# Antibody Fv Variants Against Muconolactone Delta-Isomerase

The target was muconolactone Delta-isomerase from Actinomycetes: MEFLVRTENRLPADTPGQTRDQLRKAERERAMELRADGVLKRLWRVPGRNATIGLYEAEDPAALHDALTSLPMWPWMDVTVEPLATHPQER

Starting Fv, with heavy (HC) and light (LC) chains each numbered sequentially: VH: QVQLVQSGAEVKKPGSSVKVSCKASGYTFTDDYIHWVRQAPGQGLEWMGEIDPSDGYADYNQRFKGRVTITADESTSTAYMELSSLRSEDTAVYYCARLYYRGPPRIDIWGQGTLVTVSS VL: DIVMTQTPLSLSVTPGQPASISCRSSQSLATEGGLNFFHWYLQKPGQSPQLLIYEASKRASGVPDRFSGSGSGTDFTLKISRVEAEDVGVYYCMQAKFLPNTFGQGTKLEIK

A model of the two together, with the target as the first chain:
């Protein structure tokens, strides 16, 4: 199944710079693994917001949840999920 | 035709700095990371760092410990690597390379290289 | 840092004969899904490196099918089924799982 996932970053503004850098590095490493495994297919930034849209592929909603919670930034992520189905015109 | 074109060769004295440019074309510059890799004469490849041009965030190899600065200018689709406090062992060819990030991540396209010679 | 160890460091091959290069990493490069953050590059004389194989076994665009990669985890192999004159250069393995990314020492391939 494919999912369109909107993520807004809620990391506190007063987070120490070293902590922010470590989280960003860990997030990059986990996101690259998800890409290599075909779970994370595409990422977009949303202009004007601290937000990202991702196209994910997972077996079911539980597998998607496991992928999202595996991201180091999960505790600070505000997440909206849109499950997608194949449109008849794409068949 | 994806292409990375680097600035020309430089001769520098010890203690000075060098700034190498890397202009990208043939793709959306902010979609993919730019990596910097150097190769001393007759030696192997050494990873220096990377930048995400979409937000300017850079990561560095700790071996360079504050001597390297990597930046990106979205308006010109150009990445820069600046190496300060140059030493003779910094004599190398410096490459920029694209990390393709719109699928399985991999460094797939390299610039032509920039020879930096550090001599007294 | 992850150490990448290539063997051999130098290889001299008669045209039309096979060649094999091994690379070992100090830590596993496998993903959770069983793929590998491991790549092979060729640097021909006087040129920049070029991608040959990514994720241990996938050929990059334009790479002839006489090149193949195999292995997983810590042990990887590049094979050339029939070496041609255009294959001369230095072959590098690279791990991309950990920062800093690291390369093997290189294997110089020459024609006898």
């Amino acid at each position: 199944m494919e999912f369109l996932v909107r993520t807004e970053n809620r990391l506190p503004a007063d987070t120490p710079g070293q902590t922010r850098d470590q989280l960003r590095k860990a997030e990059r490493e986990r996101a690259m693994e998800l890409r290599a495994d075909g779970v994370l297919k595409r990422l977009w930034r949303v202009p004007g917001r601290n937000a990202t849209i991702g196209l994910y592929e997972a077996e079911d909603p539980a597998a998607l949840h496991d992928a999202l919670t595996s991201l180091p930034m999960w505790p600070w992520m505000d997440v909206t999920v849109e499950p997608l189905a194949t449109h008849p015109q794409e068949r | 035709q994806v292409q990375l074109v680097q600035s020309g060769a430089e001769v520098k004295k010890p203690g000075s700095s060098v700034k190498v440019s890397c202009k990208a074309s043939g793709y959306t510059f902010t979609d993919d990371y730019i990596h910097w890799v150097r190769q001393a004469p007759g030696q192997g490849l050494e990873w220096m760092g990377e930048i995400d041009p979409s937000d300017g965030y850079a990561d560095y190899n700790q071996r360079f410990k504050g001597r390297v600065t990597i930046t990106a200018d979205e308006s010109t689709s150009t990445a820069y690597m600046e190496l300060s406090s140059l030493r003779s062992e910094d004599t190398a060819v410096y490459y920029c390379a694209r990390l393709y990030y719109r699928g399985p991540p991999r460094i797939d396209i390299w610039g032509q290289g920039t020879l930096v010679t550090v001599s007294s | 840092d992850i150490v990448m160890t290539q063997t051999p460091l130098s290889l001299s091959v008669t045209p039309g004969q096979p060649a094999s290069i091994s690379c070992r990493s100090s830590q596993s490069l496998a993903t959770e899904g069983g793929l590998n953050f491991f790549h092979w590059y060729l640097q021909k004389p006087g040129q920049s490196p070029q991608l040959l194989i990514y994720e241990a076994s996938k050929r990059a665009s334009g790479v002839p099918d006489r090149f193949s990669g195999s292995g997983s985890g810590t042990d990887f192999t590049l094979k050339i089924s029939r070496v041609e004159a255009e294959d001369v250069g230095v072959y590098y393995c690279m791990q991309a799982k950990f920062l800093p990314n690291t390369f093997g020492q290189g294997t110089k391939l020459e024609i006898k």

All structures and binding effects were predicted computationally rather than measured.

## Design 1

LC E32S/A96I/F98R altered two loops. In CDR-L1, LC E32 had formed a salt bridge with target R30 and a backbone hydrogen bond to E33; the two CDR-L3 residues had no stable contacts. The design outperformed the start in silico and became the incumbent. LC S32 and I96 only grazed the target, while LC R98 paired with target E29. Removing negative charge and adding positive charge may have suited this acidic patch, although no mutation was isolated.

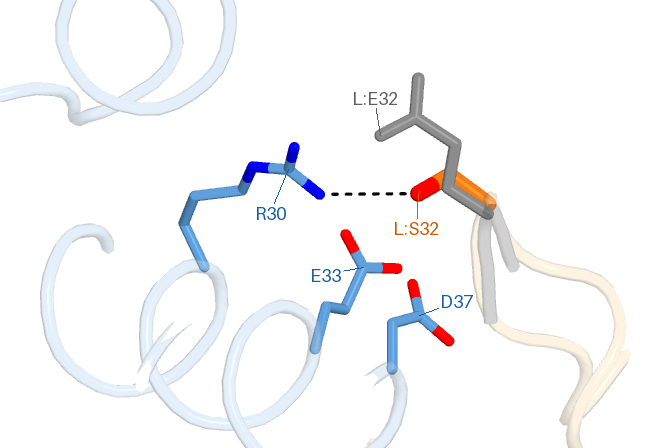
LC E32S is shown with the old side chain in gray, the new in orange, and target R30, E33 and D37 in blue. These views use one predicted model apiece and draw its polar contacts as dashes; some don't hold up in repeat predictions, and the text doesn't count them.

## Design 2

HC G103W replaced a CDR-H3 glycine that brushed target R35. It was predicted to be strongly deleterious and was discarded. No reliable pose emerged, so the cause was uncertain; the loop may have needed glycine's flexibility or small size.

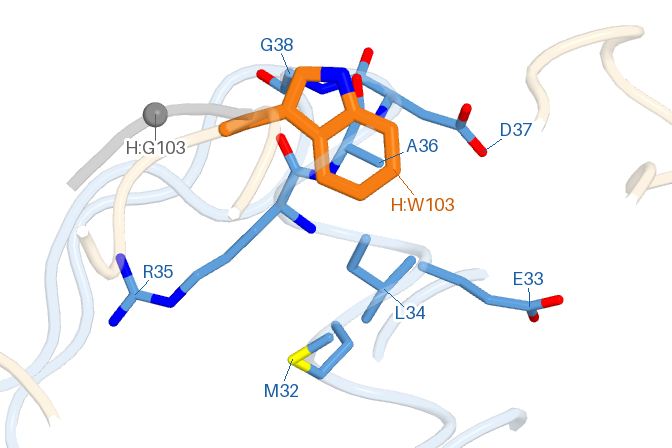
HC G103W is laid onto the incumbent's pose beside target M32 through G38.

## Design 3

HC H35D/Y101Q/P104K changed two marginal residues and HC Y101, which lay against target M32 and R35 with a backbone hydrogen bond to the latter. The combination was predicted to be neutral, and the incumbent stood. HC Q101 kept only the bond, HC K104 bonded to the backbone of target A36, and HC D35 made no stable contact. Gains and losses may have cancelled.

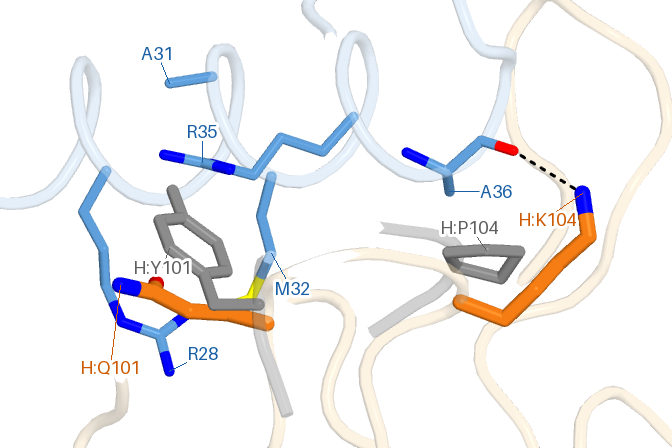
HC Y101Q/P104K appears with target M32, R35 and A36.

## Design 4

LC K97Y replaced a CDR-L3 lysine that skimmed target E29. The design was predicted to bind more weakly and was dropped. Although tyrosine packed against and hydrogen-bonded to target E33, a positive charge near these glutamates was perhaps worth more.

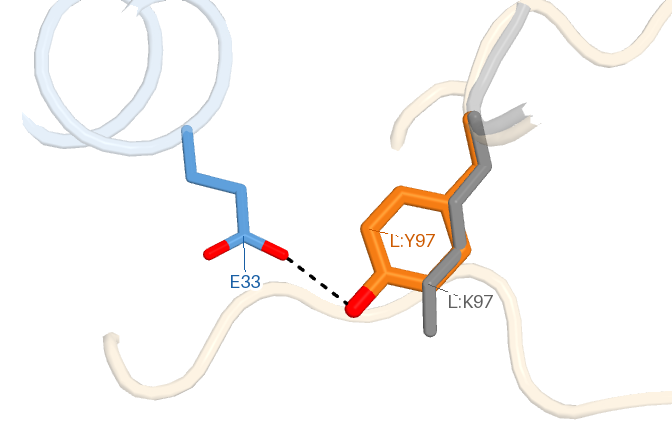
LC K97Y is shown beside target E33.

## Design 5

LC L35K changed a CDR-L1 leucine in slight contact with target A36 and D37. Predicted to be beneficial, it joined the incumbent. Lysine packed against both residues, and its charge probably complemented the aspartate even without a salt bridge.

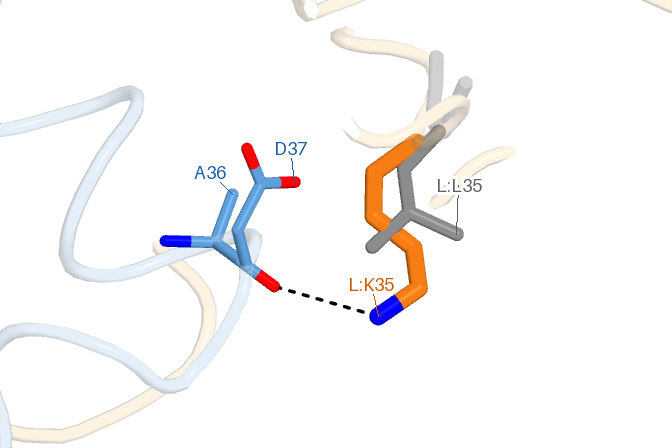
LC L35K appears with target A36 and D37.

## Design 6

HC Y101W enlarged the ring resting on target M32 and R35. Predicted binding was essentially unchanged, so tyrosine stayed. Tryptophan preserved the contacts and also reached target A31, but the extra surface apparently added little.

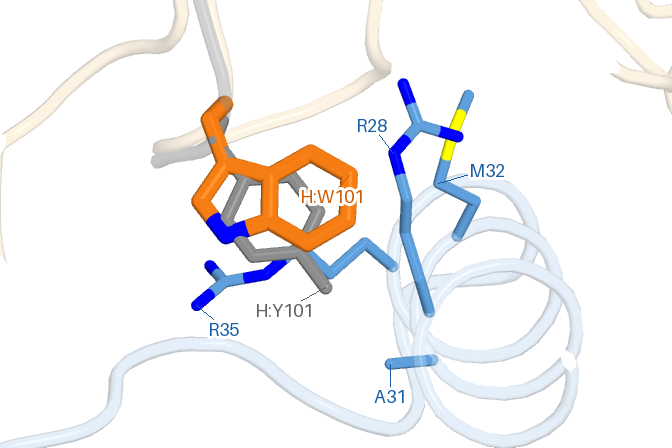
HC Y101W is drawn with target A31, M32 and R35.

## Design 7

LC F37L removed a CDR-L1 ring that lay across target M32, E33 and A36. The design was predicted to bind more tightly and became the incumbent. Leucine retained the latter two contacts, and LC R98 gained a salt bridge to target E33, although HC S54 lost its hydrogen bond and LC I96 its packing. The smaller side chain may have let the light-chain loops settle better against the helix.

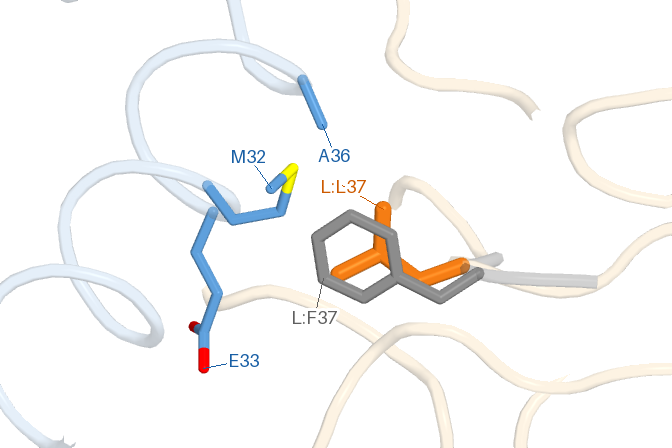
LC F37L is shown with target M32, E33 and A36.

## Design 8

HC Y101L substituted an aliphatic side chain for the tyrosine on target M32 and R35. It outperformed the incumbent in silico and was carried forward. Leucine kept the packing and the backbone bond, while HC D52 gained a salt bridge and HC S54 a hydrogen bond to target R45. A compact hydrophobe plausibly fitted methionine and the arginine stem while letting CDR-H2 seat better.

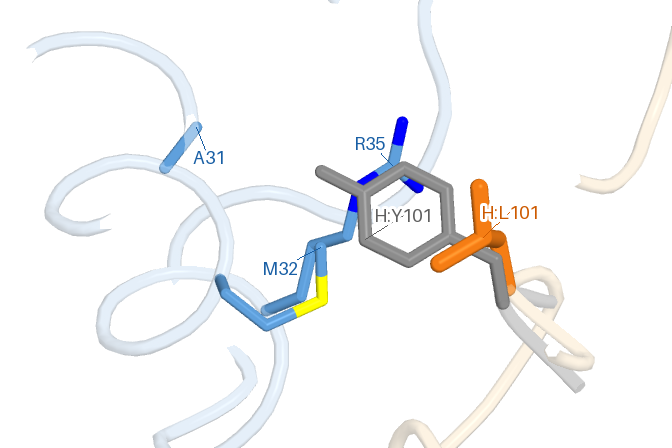
HC Y101L appears beside target A31, M32 and R35.

## Design 9

HC D55W was combined with LC K97Y/L99E. HC D55 had formed salt bridges with target R24 and R45, LC K97 had grazed target E29 and E33, and LC L99 had rested on target K25 and R28. The design underperformed in silico and was rejected. Both new rings found packing, but the salt bridges vanished and LC E99 approached the like-charged target E29. Poorer electrostatics was a likely cause, and LC K97Y had already underperformed alone.

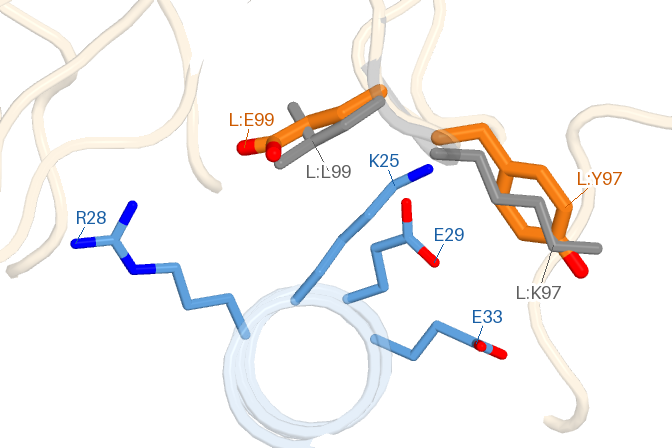
LC K97Y/L99E is drawn with target K25, R28, E29 and E33.

## Design 10

HC P105I replaced a CDR-H3 proline nestled against target M32, R35 and A36. Weaker binding was predicted, so proline remained. Isoleucine lost target A36, and LC L37 lost target E33, suggesting that the rigid ring helped position neighboring contacts.

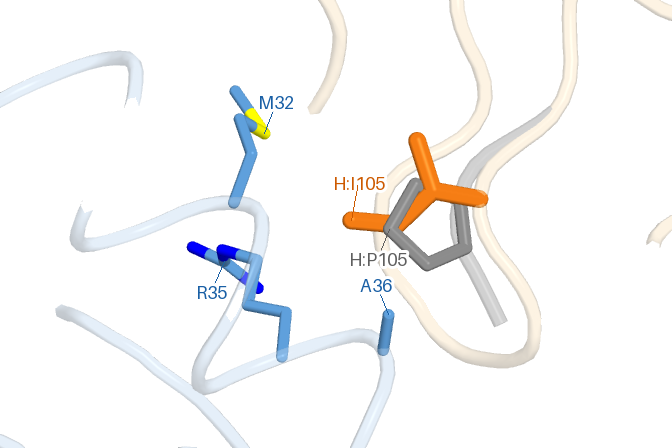
HC P105I is shown with target M32, R35 and A36.

## Design 11

LC G34H added a side chain where CDR-L1 just reached target D37. It was predicted to be neutral and was not kept. Histidine remained equally peripheral, which probably explained the tolerance.

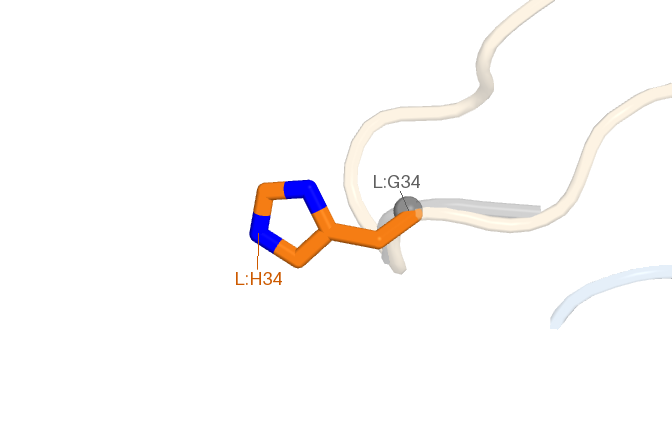
LC G34H is shown with no target residue near enough to draw.

## Design 12

LC L99I changed the branching of a residue that packed against target K25 and R28 and made backbone hydrogen bonds to K25 and E29. The design matched the incumbent in silico without replacing it. Isoleucine reproduced all these contacts, so either isomer seemed adequate.

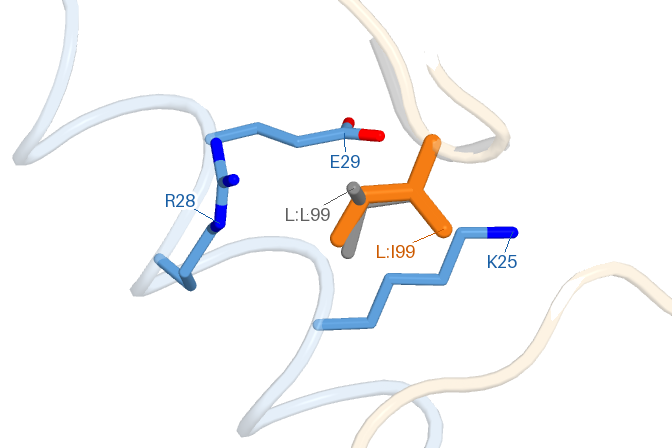
LC L99I appears with target K25, R28 and E29.

## Design 13

HC D55E with LC K97R/L99M conservatively changed the aspartate bridging target R24 and R45, the lysine near target E33, and the leucine on target K25 and R28. The set was predicted to be deleterious and was dropped. LC R97 gained a salt bridge to target E33 and LC M99 kept the packing, but HC E55 bridged only target R45, and HC D52, S54 and Y57 lost polar contacts. Disruption of this CDR-H2 network may have outweighed the gains.

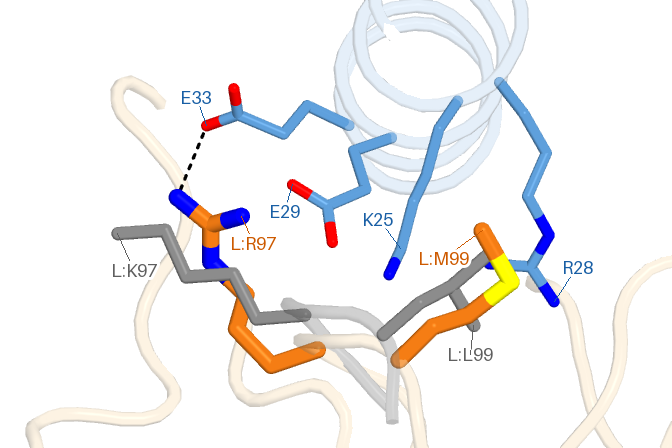
LC K97R/L99M is shown beside target K25, R28, E29 and E33.

## Design 14

LC G33R replaced a glycine whose backbone hydrogen-bonded to target D37. The predicted effect was neutral, and glycine stayed. Arginine packed against that aspartate and bonded to its backbone, but LC K35 lost its packing there, suggesting an even exchange.

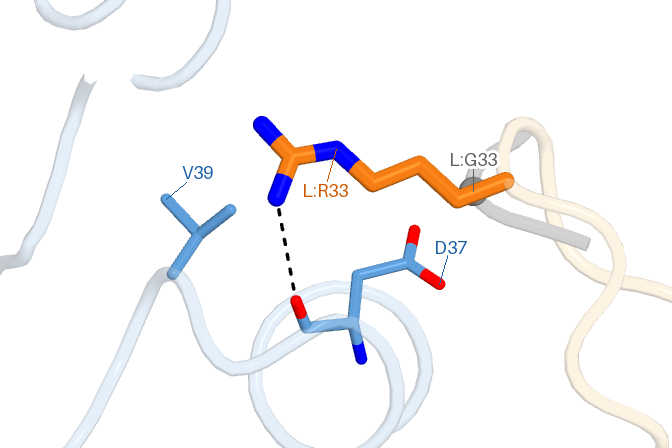
LC G33R is drawn with target D37 and V39.

## Design 15

HC D52N neutralized a CDR-H2 aspartate paired with target R45. The design performed like the incumbent in silico and was set aside. Asparagine made no stable contact, and HC D55 also lost its bridge to that arginine. The contacts did not explain this tolerance.

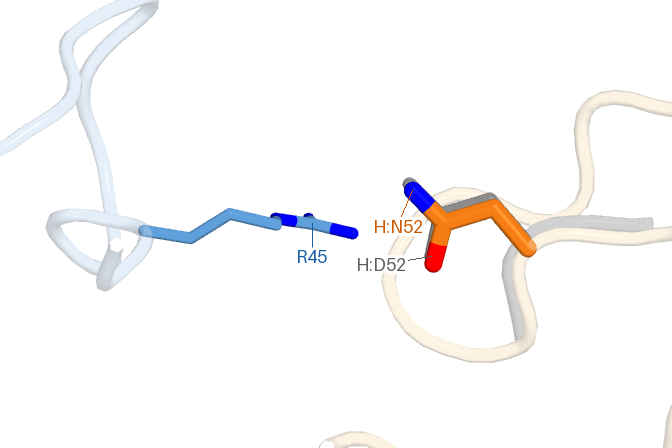
HC D52N appears beside target R45.

## Design 16

HC S54E accompanied LC G33D/R98F. The serine had hydrogen-bonded to target R45 and the glycine to target D37, while the arginine by now only brushed target E29. Predicted to bind more weakly, the design was rejected. HC E54 packed without the hydrogen bond, LC D33 sat against the acidic target D37, and LC F98 remained marginal. Charge repulsion was plausible, though the three effects could not be separated.

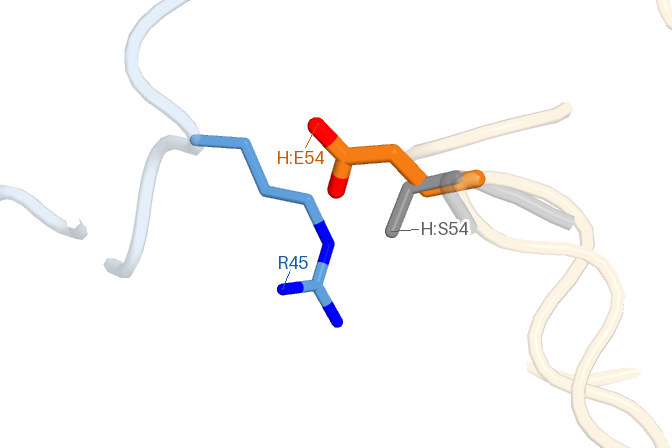
HC S54E is shown with target R45.

## Design 17

HC R106A with LC S32T/N101L changed residues that had little or no target contact. The combination was predicted to be neutral, leaving the incumbent in place. LC T32 still skimmed target R30, E33 and D37, and the other two made no stable contact, consistent with peripheral roles.

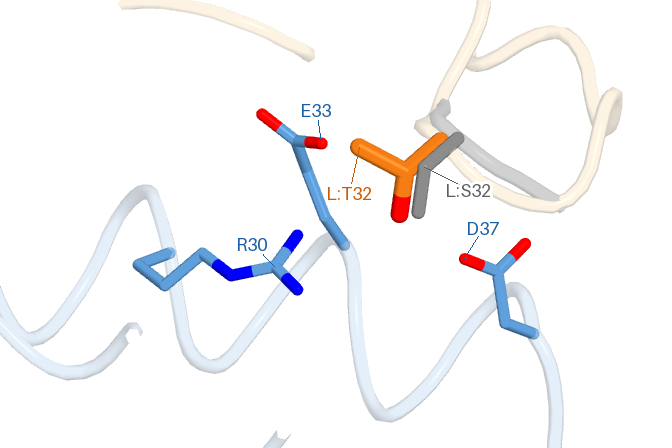
LC S32T appears with target R30, E33 and D37.

## Design 18

LC N101S shortened a CDR-L3 residue that lightly touched target R28. Predicted binding hardly changed, and the mutation was not adopted. Serine lost a contact that had apparently contributed little.

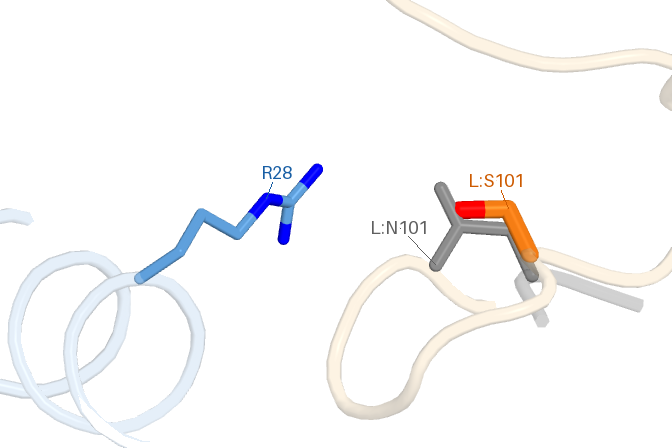
LC N101S is drawn with target R28.

## What the predictions favored

Design 8 was the best overall and far outperformed the start in silico, with a confidently modelled interface. It carried HC Y101L and LC E32S/L35K/F37L/A96I/F98R.

Final Fv: VH: QVQLVQSGAEVKKPGSSVKVSCKASGYTFTDDYIHWVRQAPGQGLEWMGEIDPSDGYADYNQRFKGRVTITADESTSTAYMELSSLRSEDTAVYYCARLYLRGPPRIDIWGQGTLVTVSS VL: DIVMTQTPLSLSVTPGQPASISCRSSQSLATSGGKNLFHWYLQKPGQSPQLLIYEASKRASGVPDRFSGSGSGTDFTLKISRVEAEDVGVYYCMQIKRLPNTFGQGTKLEIK

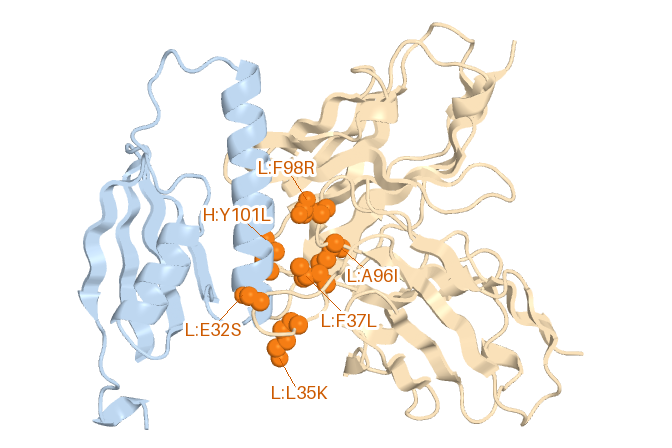
The final complex shows the target in pale blue, the binder in pale orange, and side chains differing from the start as orange spheres.

The predictions favored compact hydrophobic residues along the target helix from M32 to A36: leucine at HC 101 and LC 37, and proline at HC 105, alongside the unvaried HC L99. Aromatic bulk brought no advantage there, and tryptophan in place of HC G103 was especially costly.

The target's basic residues were met by acidic and polar side chains. HC E50 and Y33, both unvaried, held target R28, while HC D52, S54, D55 and Y57 engaged target D21, R24 and R45. HC 52 tolerated asparagine, but aspartate appeared safest at HC 55, although its replacements were tested only in combinations. Leucine or isoleucine at LC 99 suited the stems of target K25 and R28.

Facing target E29, E33 and D37, the predictions favored a more positive light-chain surface, with LC K35, K97 and R98 accompanying hydrogen bonds from LC T31 and G33. They argued against adding acids near this patch or trading LC K97 for tyrosine, even when the replacement made more contacts.